Substitutions in an antibody Fv against a STAS domain-containing protein

The target, a STAS domain-containing protein from Candidatus Marinimicrobia: MVDFPFSLVKLDDVIVLRIGGYLDRRGIKHLREILLENYADIETPIVVNFSNGEPNSLLVAVFFEILDIRNKDLKKIAFTNLDEPVRRALEATGILSFCTVYVSEAEARGMNR

The starting Fv, with heavy and light variable domains: VH: EVQLQESGPSLVKPSQTLSLTCSVTGDSIRRGFWSWIRKFPGNKLEYMGYILGGGGTLYHPSLKSRISITRDTSKNQYYLQLNSVTTEDTATYYCARNSLSYWGQGTSVTVSS VL: DIVLTQSPATLSVTPGDSVSLSCRASQSVDDELHWYQQKSHESPRLLIKYTKYLQSGIPSRFSGSGSGTDFTLSINSVETEDFGMYFCQQSYDQPWTFGGGTKLEIK

Modelled complex:
């Protein structure tokens, strides 16, 4: 069982969420709690780095729920470091149709001014 | 300001196919989860299934052989098709966005000879 | 399927009273328990997601608590606009299921 590997940190004018593996149900719950408890105070974009991560439907659902609560366009969420299998999986959910995909975190951090 | 509105016939004969439309304004159906729920006489609610913005679906196991949820992103509409209906399918049908945060007004459907 | 049992079936109160509505699950749903309100001739409205998080626009007199199998929706100082049906719903396992509802009515 993988210990719970994600980090959420503010860098420059964005919040970076780094996914470091597969988030099981407990991990998804923990991420959701952090985002929901702090969502009203977060007006900055979120950059999701999947370089070591594996998407699943529960994780994607968290992002859609956050956007619902904030009544915000998906323009506030961006993805980075997507290898091809991960990209295809995220495309099936529809989330990438309205999100920016960057090559790296450094590129994504330049978008929030 | 997201709005969902159901439309379709109010009366369907047994063994026919029930076809409903959900028209969405204020958001794009290309992202998120788009659900159908029904409420039977006696206030029993049943979650029927969803379609993702990317096209994938999930159906209630008891309905899987009869249900189809589809979409037309150019019209910003998604659809319910329920085959081989019986009087037990008489209900008010609702469409809803994502984690059921926004619901349509509902459309009453009676299955009767 | 996970069965959600709501009690009481009907709760009669005077405006200003504080009330608690119960939802019990047949097996643990962790924190994946959500609450909806449905007034006469209206569609359901989401009140609370994941046990305790209020949906935007819902008055702070609503709150939720619980975990696992036992959950409570609380309304502090019921207002006349609060009368109607209340449903719980779980999203822990497919199929997602709803409780049978509690009717909150004026005494």
């Amino acid at each position: 069982m993988v210990d719970f590997p994600f980090s959420l940190v503010k860098l420059d004018d964005v919040i970076v969420l780094r996914i470091g593996g597969y988030l099981d149900r407990r991990g998804i719950k923990h991420l959701r709690e952090i985002l929901l408890e702090n969502y009203a105070d977060i007006e900055t974009p979120i950059v999701v780095n999947f370089s070591n991560g594996e998407p699943n439907s529960l994780l994607v659902a968290v992002f859609f729920e956050i956007l619902d609560i904030r009544n915000k366009d998906l323009k506030k969420i961006a993805f980075t470091n997507l290898d091809e299998p991960v990209r295809r999986a995220l495309e099936a959910t529809g989330i990438l149709s309205f999100c920016t995909v960057y090559v790296s975190e450094a590129e994504a951090r330049g978008m929030n001014r | 300001e997201v709005q969902l509105q159901e439309s379709g016939p109010s009366l369907v004969k047994p063994s026919q196919t029930l076809s409903l439309t959900c028209s969405v304004t204020g958001d794009s159906i290309r992202r998120g989860f788009w659900s159908w729920i029904r409420k039977f006489p006696g206030n029993k609610l049943e979650y029927m299934g969803y379609i993702l913005g990317g096209g994938g679906t999930l159906y209630h196991p008891s309905l899987k052989s009869r249900i189809s949820i589809t979409r037309d992103t150019s019209k910003n509409q998604y659809y319910l098709q329920l085959n081989s209906v019986t009087t037990e399918d008489t209900a008010t049908y609702y469409c809803a966005r994502n984690s059921l945060s926004y619901w349509g007004q509902g459309t009453s459907v009676t299955v009767s000879s | 399927d996970i069965v959600l049992t709501q009690s009481p079936a009907t709760l009669s109160v005077t405006p200003g009273d504080s009330v608690s509505l119960s939802c019990r699950a047949s097996q643990s749903v962790d924190d994946e328990l959500h609450w909806y309100q449905q007034k006469s001739h209206e569609s359901p409205r989401l009140l609370i997601k994941y046990t305790k998080y209020l949906q935007s626009g819902i008055p702070s007199r609503f709150s939720g608590s619980g975990s696992g199998t036992d959950f409570t929706l609380s309304i502090n100082s019921v207002e006349t606009e609060d009368f109607g049906m209340y449903f719980c719903q779980q999203s822990y396992d497919q199929p997602w299921t709803f409780g049978g509802g509690t009717k909150l009515e004026i005494k």

The target site is mostly helical. It includes basic R25, K29, R32 and R70, acidic E33, E37, E65 and D68, nonpolar L36, A61, F64, I69, A92 and F98, and the loop residues N71 and G94. Binder residues are marked heavy or light, and all others belong to the target. Numbering is sequential along each chain and follows no antibody scheme.

All structures and outcomes here are computed rather than measured, so real binding may differ. Each design makes one substitution in the parent sequence, the best so far, and replaces it only if predicted to be better.

Light S56, in CDR-L2, has no assignable contacts, because the starting Fv cannot be placed reliably on the target. With light S56T, is predicted binding tightened or loosened? Seemingly neither. The added methyl group leaves the placement uncertain, and serine stays.

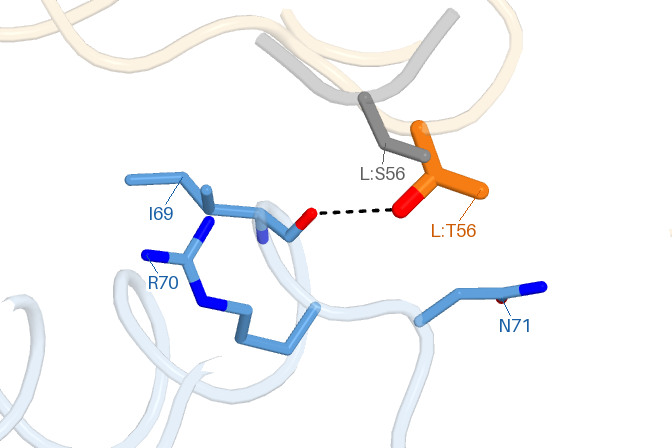
Light S56T with target I69, R70 and N71, showing the old side chain in gray, the new one in orange and target residues in blue. Each close-up shows one of several predicted models, with close polar atoms joined by dashes; the text follows the consensus of the predictions, so the two can differ.

Light Y50, in the same loop, also has no defined partner. What's the verdict on light Y50R? Unfavourable, with weaker predicted binding. An aromatic ring gives way to a flexible, positive side chain, but without a dependable structure no contact explains the loss.

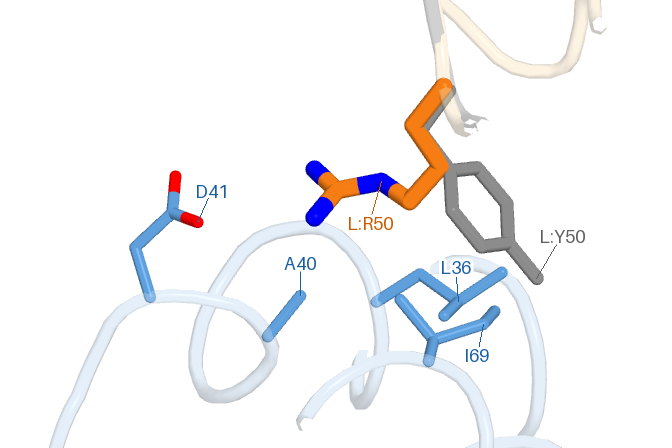
Light Y50R with target L36, A40, D41 and I69, the old binder laid onto the new pose.

Heavy G53 lies in CDR-H2, its contacts likewise unknown. Does heavy G53V favour binding or disfavour it? Disfavours it, the model predicts. Valine adds bulk and restricts the backbone, though the complex remains too uncertain to say whether either matters.

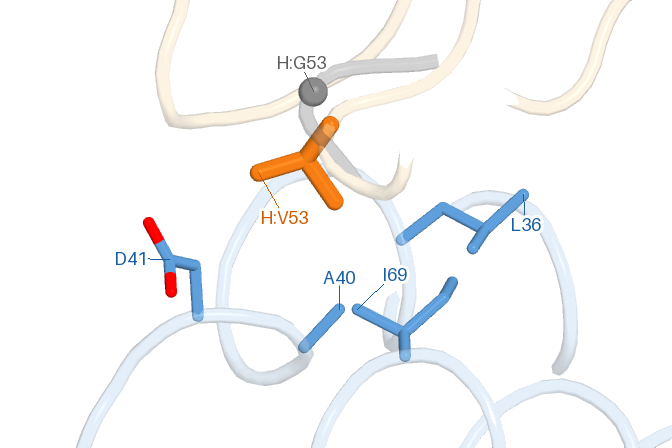
Heavy G53V with target L36, A40, D41 and I69, the old binder laid onto the new pose.

Light Q55 is a neutral amide in CDR-L2, with no established contacts. Is light Q55K an upgrade? Yes, a large predicted upgrade, and it enters the parent sequence. The Fv now takes a credible position, with the lysine hydrogen bonding to N71 and the backbone of D68. Its long reach and positive tip probably suit these oxygen acceptors near the end of a helix.

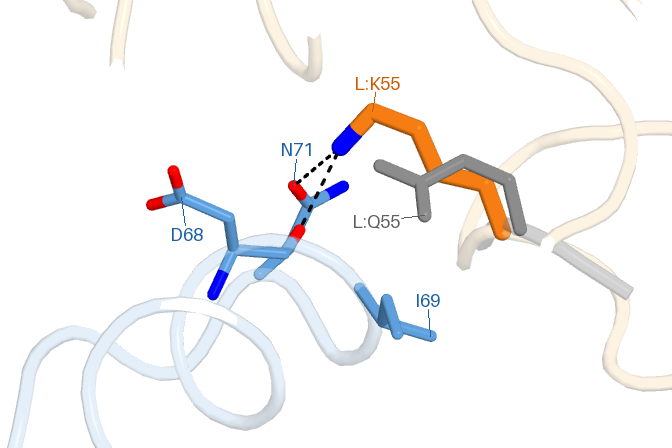
Light Q55K with target D68, I69 and N71.

Light Y53, in CDR-L2, rests against L36 and E37 and hydrogen bonds to E37. Does light Y53L make this a better binder? No, a far worse one in the prediction. The Fv again has no reliable placement. Leucine lacks both the ring and the hydroxyl, suggesting that hydrophobicity alone is insufficient here.

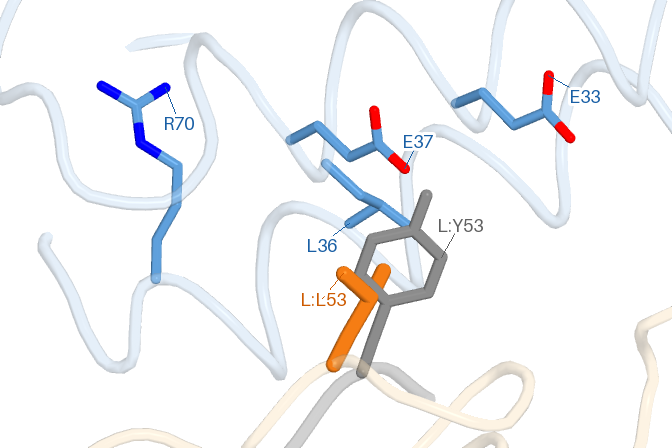
Light Y53L with target E33, L36, E37 and R70.

Heavy R31, in CDR-H1, lies against F64 and F98. Does predicted binding rise after heavy R31A? Yes, it rises, and alanine is carried forward. It touches both phenylalanines and also G94, although heavy S101 loses a hydrogen bond to D68. A small nonpolar group probably suits this aromatic patch better than a long, charged one.

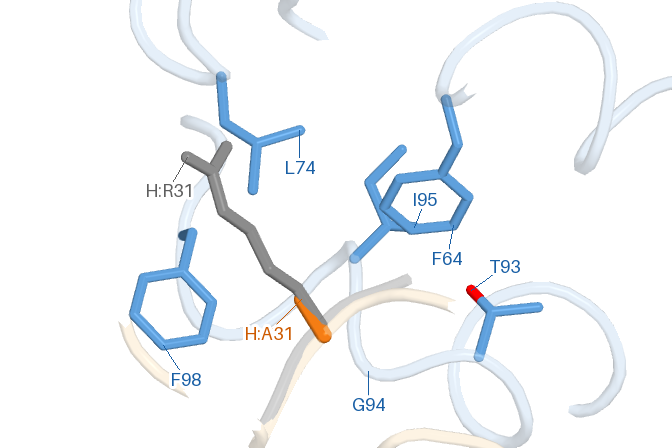
Heavy R31A with target F64, G94, F98 and their neighbours.

Heavy L52, in CDR-H2, only grazes A92. With heavy L52F, is modelled binding tightened or loosened? Neither, by the look of it, so leucine stays. The ring brushes target S57, A92 and T93, while heavy A31 loses its contact with G94. The extra bulk seems to find no snug fit.

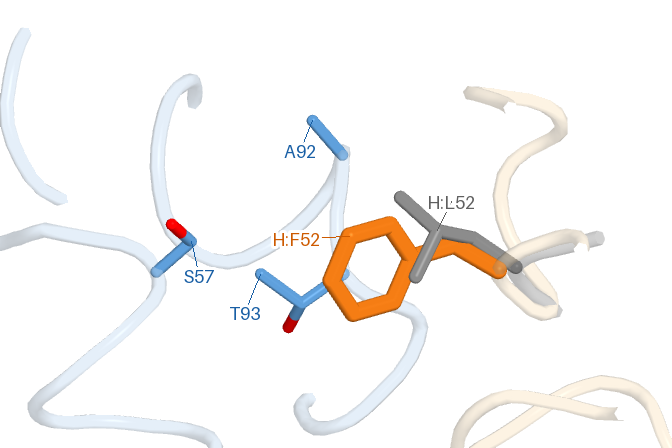
Heavy L52F with target S57, A92 and T93.

Heavy G54, also in CDR-H2, shares a backbone-to-backbone hydrogen bond with A92. What's the verdict on heavy G54K? Unfavourable: binding is expected to weaken. Lysine leans on A92, but the backbone bond is gone, and the return of the bond from heavy S101 to D68 does not compensate. Glycine may allow a close approach that lysine hinders.

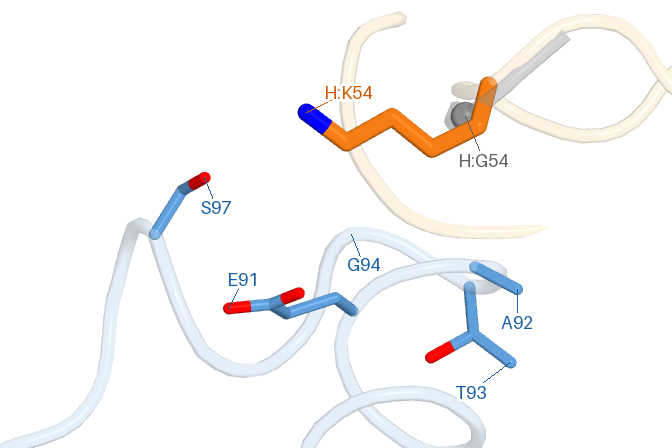
Heavy G54K with target E91, A92, T93, G94 and S97.

Heavy S99, in CDR-H3, sits against E65 and hydrogen bonds to it. Does heavy S99T favour predicted binding or disfavour it? Neither, it seems, and serine is retained. Threonine makes the same contacts, and heavy S101 regains its bond to D68. Either small hydroxyl side chain apparently serves the carboxylate.

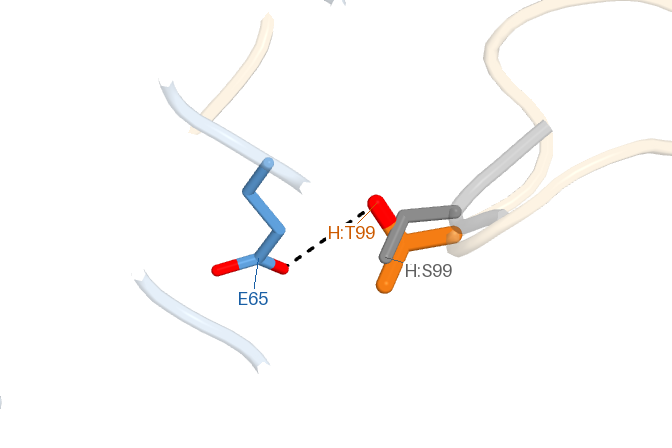
Heavy S99T with target E65.

Heavy F33, in CDR-H1, contacts A61. Is heavy F33Y an upgrade? No, more of a sidegrade in the model, and it is not kept. Tyrosine reaches F64 as well as A61, while light S56 stops resting on N71. The gain and loss may offset each other.

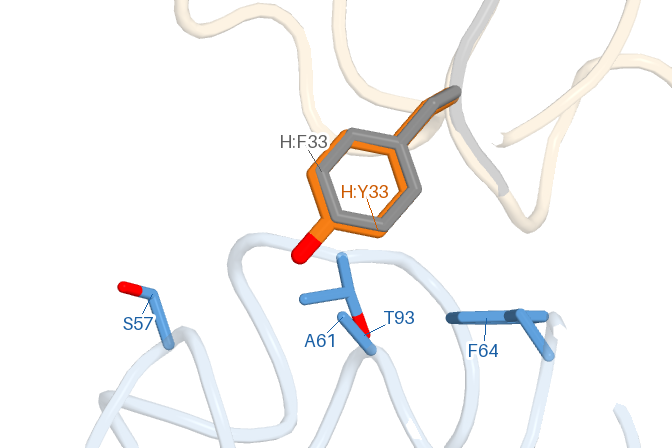
Heavy F33Y with target S57, A61, F64 and T93.

Light S56 now lies against R70 and N71. Its backbone and side chain hydrogen bond to the I69 backbone, and its backbone also bonds to N71. Does light S56T make this parent sequence a better binder? Yes, it is predicted to, and threonine is adopted. Those contacts persist except for the bond to N71, and heavy N98 gains contact with F64. The branched side chain may steady the loop. The same substitution is neutral in the starting Fv, so its value seems to depend on an interface already being in place.

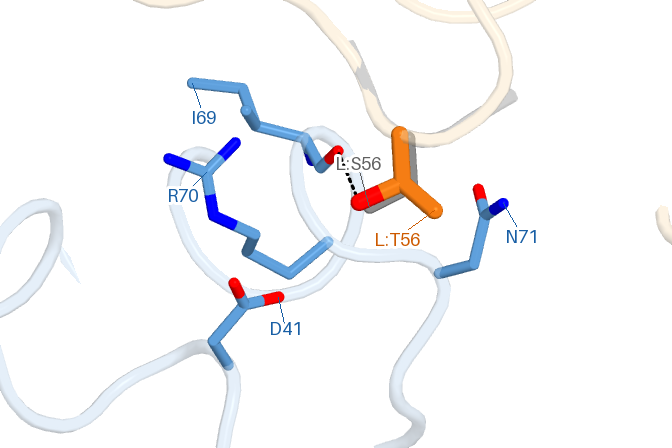
Light S56T with target D41, I69, R70 and N71.

Light E32, in CDR-L1, forms a salt bridge with R25. Does computed binding rise after light E32Q? No, it falls sharply. Glutamine only skims target R25 and R32. Heavy N98 also leaves F64, although heavy S101 bonds to D68. Since glutamine is nearly the same size as glutamate, the missing negative charge is the likely cause.

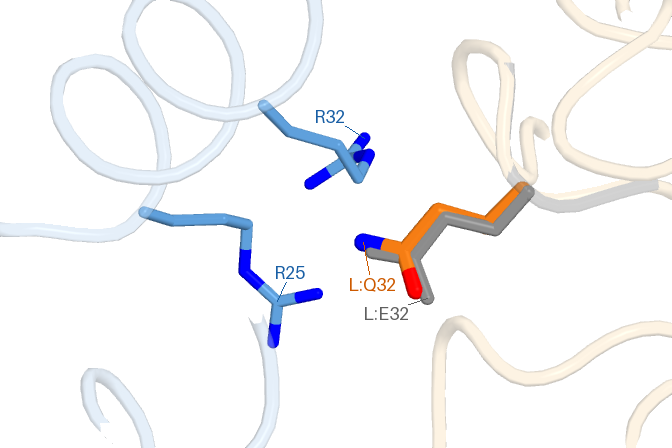
Light E32Q with target R25 and R32.

Light Y53 still touches L36 and E37 and hydrogen bonds to the latter. With light Y53L in the current parent sequence, is predicted binding tightened or loosened? Greatly loosened, by the look of it. Leucine touches both residues but cannot make the hydrogen bond. Light D31 loses its salt bridge with R32, light D30 its packing against K29 and heavy N98 its contact with F64, while heavy S101 regains its bond to D68. Tyrosine may therefore help position the neighbouring loop as well as holding E37.

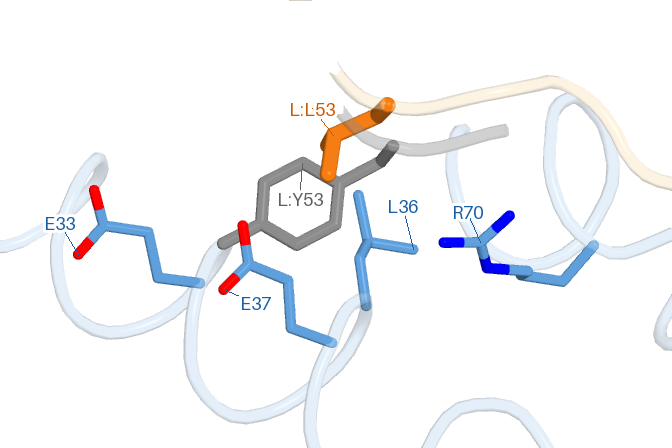
Light Y53L with target E33, L36, E37 and R70.

Light Y50 now nestles against target R32 and E65, with a hydrogen bond to E65. What's the verdict on light Y50T? Very unfavourable, with much weaker predicted binding. The model can no longer place the Fv with confidence. Threonine has a hydroxyl but probably lacks the reach and broad surface needed. The earlier loss with arginine is also consistent with a preference for tyrosine.

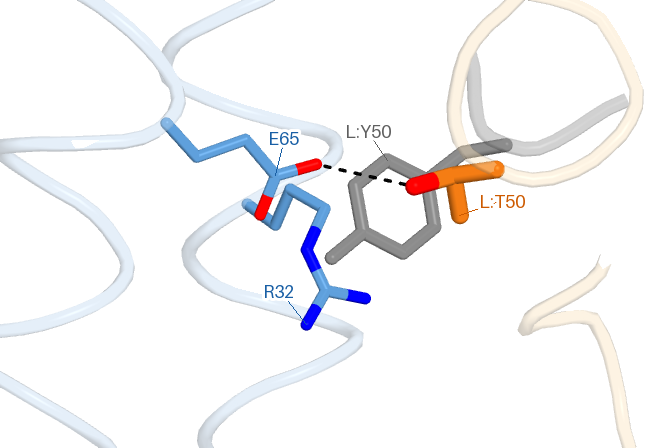
Light Y50T with target R32 and E65.

Heavy R30, in CDR-H1, rests on F98. Does heavy R30M favour binding or disfavour it? Disfavours it, according to the prediction. Methionine also rests on F98, so the contacts do not explain the loss. Attraction between arginine's positive charge and the aromatic ring is one possibility.

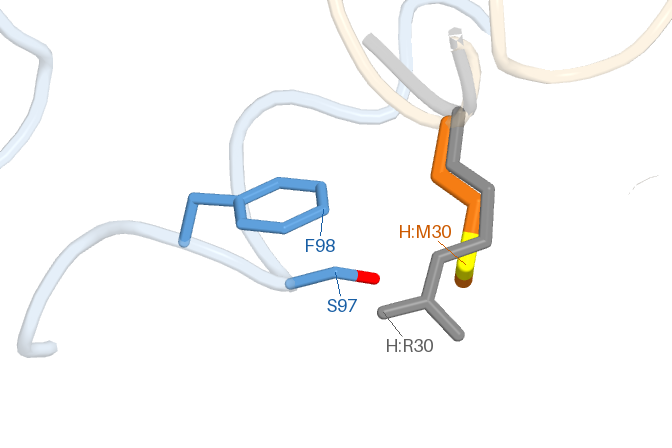
Heavy R30M with target S97 and F98.

Heavy Y102, in CDR-H3, lies against D68 and hydrogen bonds to N71. Is heavy Y102K an upgrade? No, a predicted downgrade. Lysine finds no lasting partner despite the nearby acid. Heavy S101 bonds to D68, but packing is lost between heavy N98 and F64, heavy S99 and E65, and light K55 and I69. The tyrosine ring probably supports contacts made by both chains.

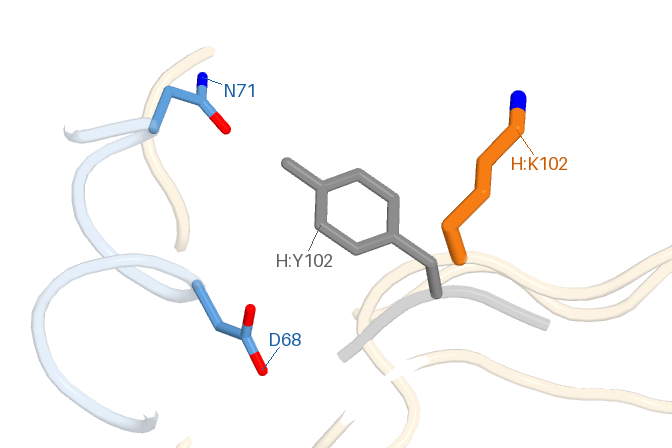
Heavy Y102K with target D68 and N71.

Heavy S99 still touches E65 and hydrogen bonds to it. Does heavy S99E make this a better binder? No, it is expected to be far worse. Glutamate stays against E65, but the hydrogen bond gives way to two negative charges close together. Repulsion is the likely reason, which fits the tolerance for uncharged threonine.

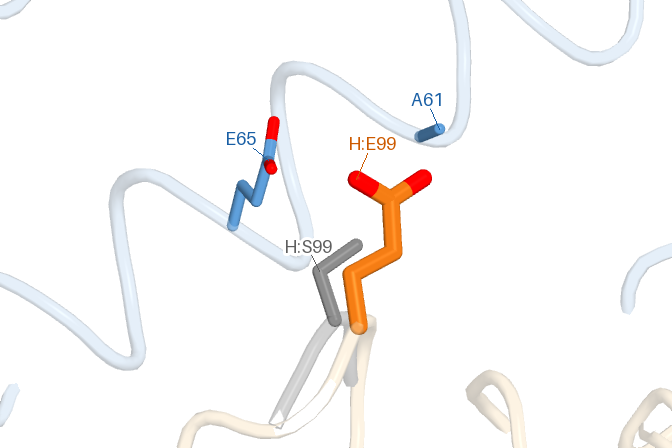
Heavy S99E with target A61 and E65.

The best design carries light Q55K + heavy R31A + light S56T. It is predicted to bind far better than the starting Fv, with moderate confidence in the modelled interface.

Its sequence is: VH: EVQLQESGPSLVKPSQTLSLTCSVTGDSIRAGFWSWIRKFPGNKLEYMGYILGGGGTLYHPSLKSRISITRDTSKNQYYLQLNSVTTEDTATYYCARNSLSYWGQGTSVTVSS VL: DIVLTQSPATLSVTPGDSVSLSCRASQSVDDELHWYQQKSHESPRLLIKYTKYLKTGIPSRFSGSGSGTDFTLSINSVETEDFGMYFCQQSYDQPWTFGGGTKLEIK

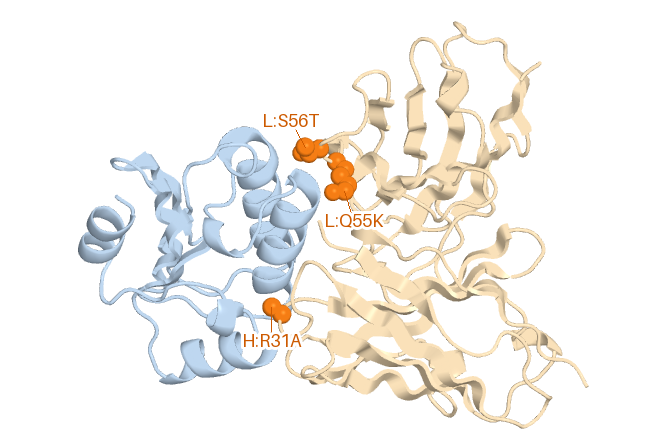
The final complex, with the target in pale blue, the binder in pale orange and the side chains of light K55, light T56 and heavy A31 as orange spheres.

The predictions favour an interface that relies heavily on CDR-L2. Lysine at light 55 and threonine at light 56 engage the target from D68 to N71, including its backbone, while tyrosines at light 50 and 53 combine packing with hydrogen bonds to E65 and E37. Complementary charges surround them, notably glutamate at light 32 facing R25. Light D30, light D31, light K52 and heavy R97 also form modelled salt bridges, with K29, R32, E37 and D68 respectively, though no substitution tests them.

On the heavy chain, the predictions favour small, nonpolar alanine at 31 against F64 and F98, arginine at 30, glycine at 54, a small hydroxyl side chain at 99 and tyrosine at 102. Larger side chains at heavy 33 and 52 bring no clear benefit. The changes to avoid, by these predictions, are replacing the hydrogen-bonding tyrosines, adding bulk at heavy G53 or heavy G54, neutralising the acid that faces R25, and placing a negative charge against E65.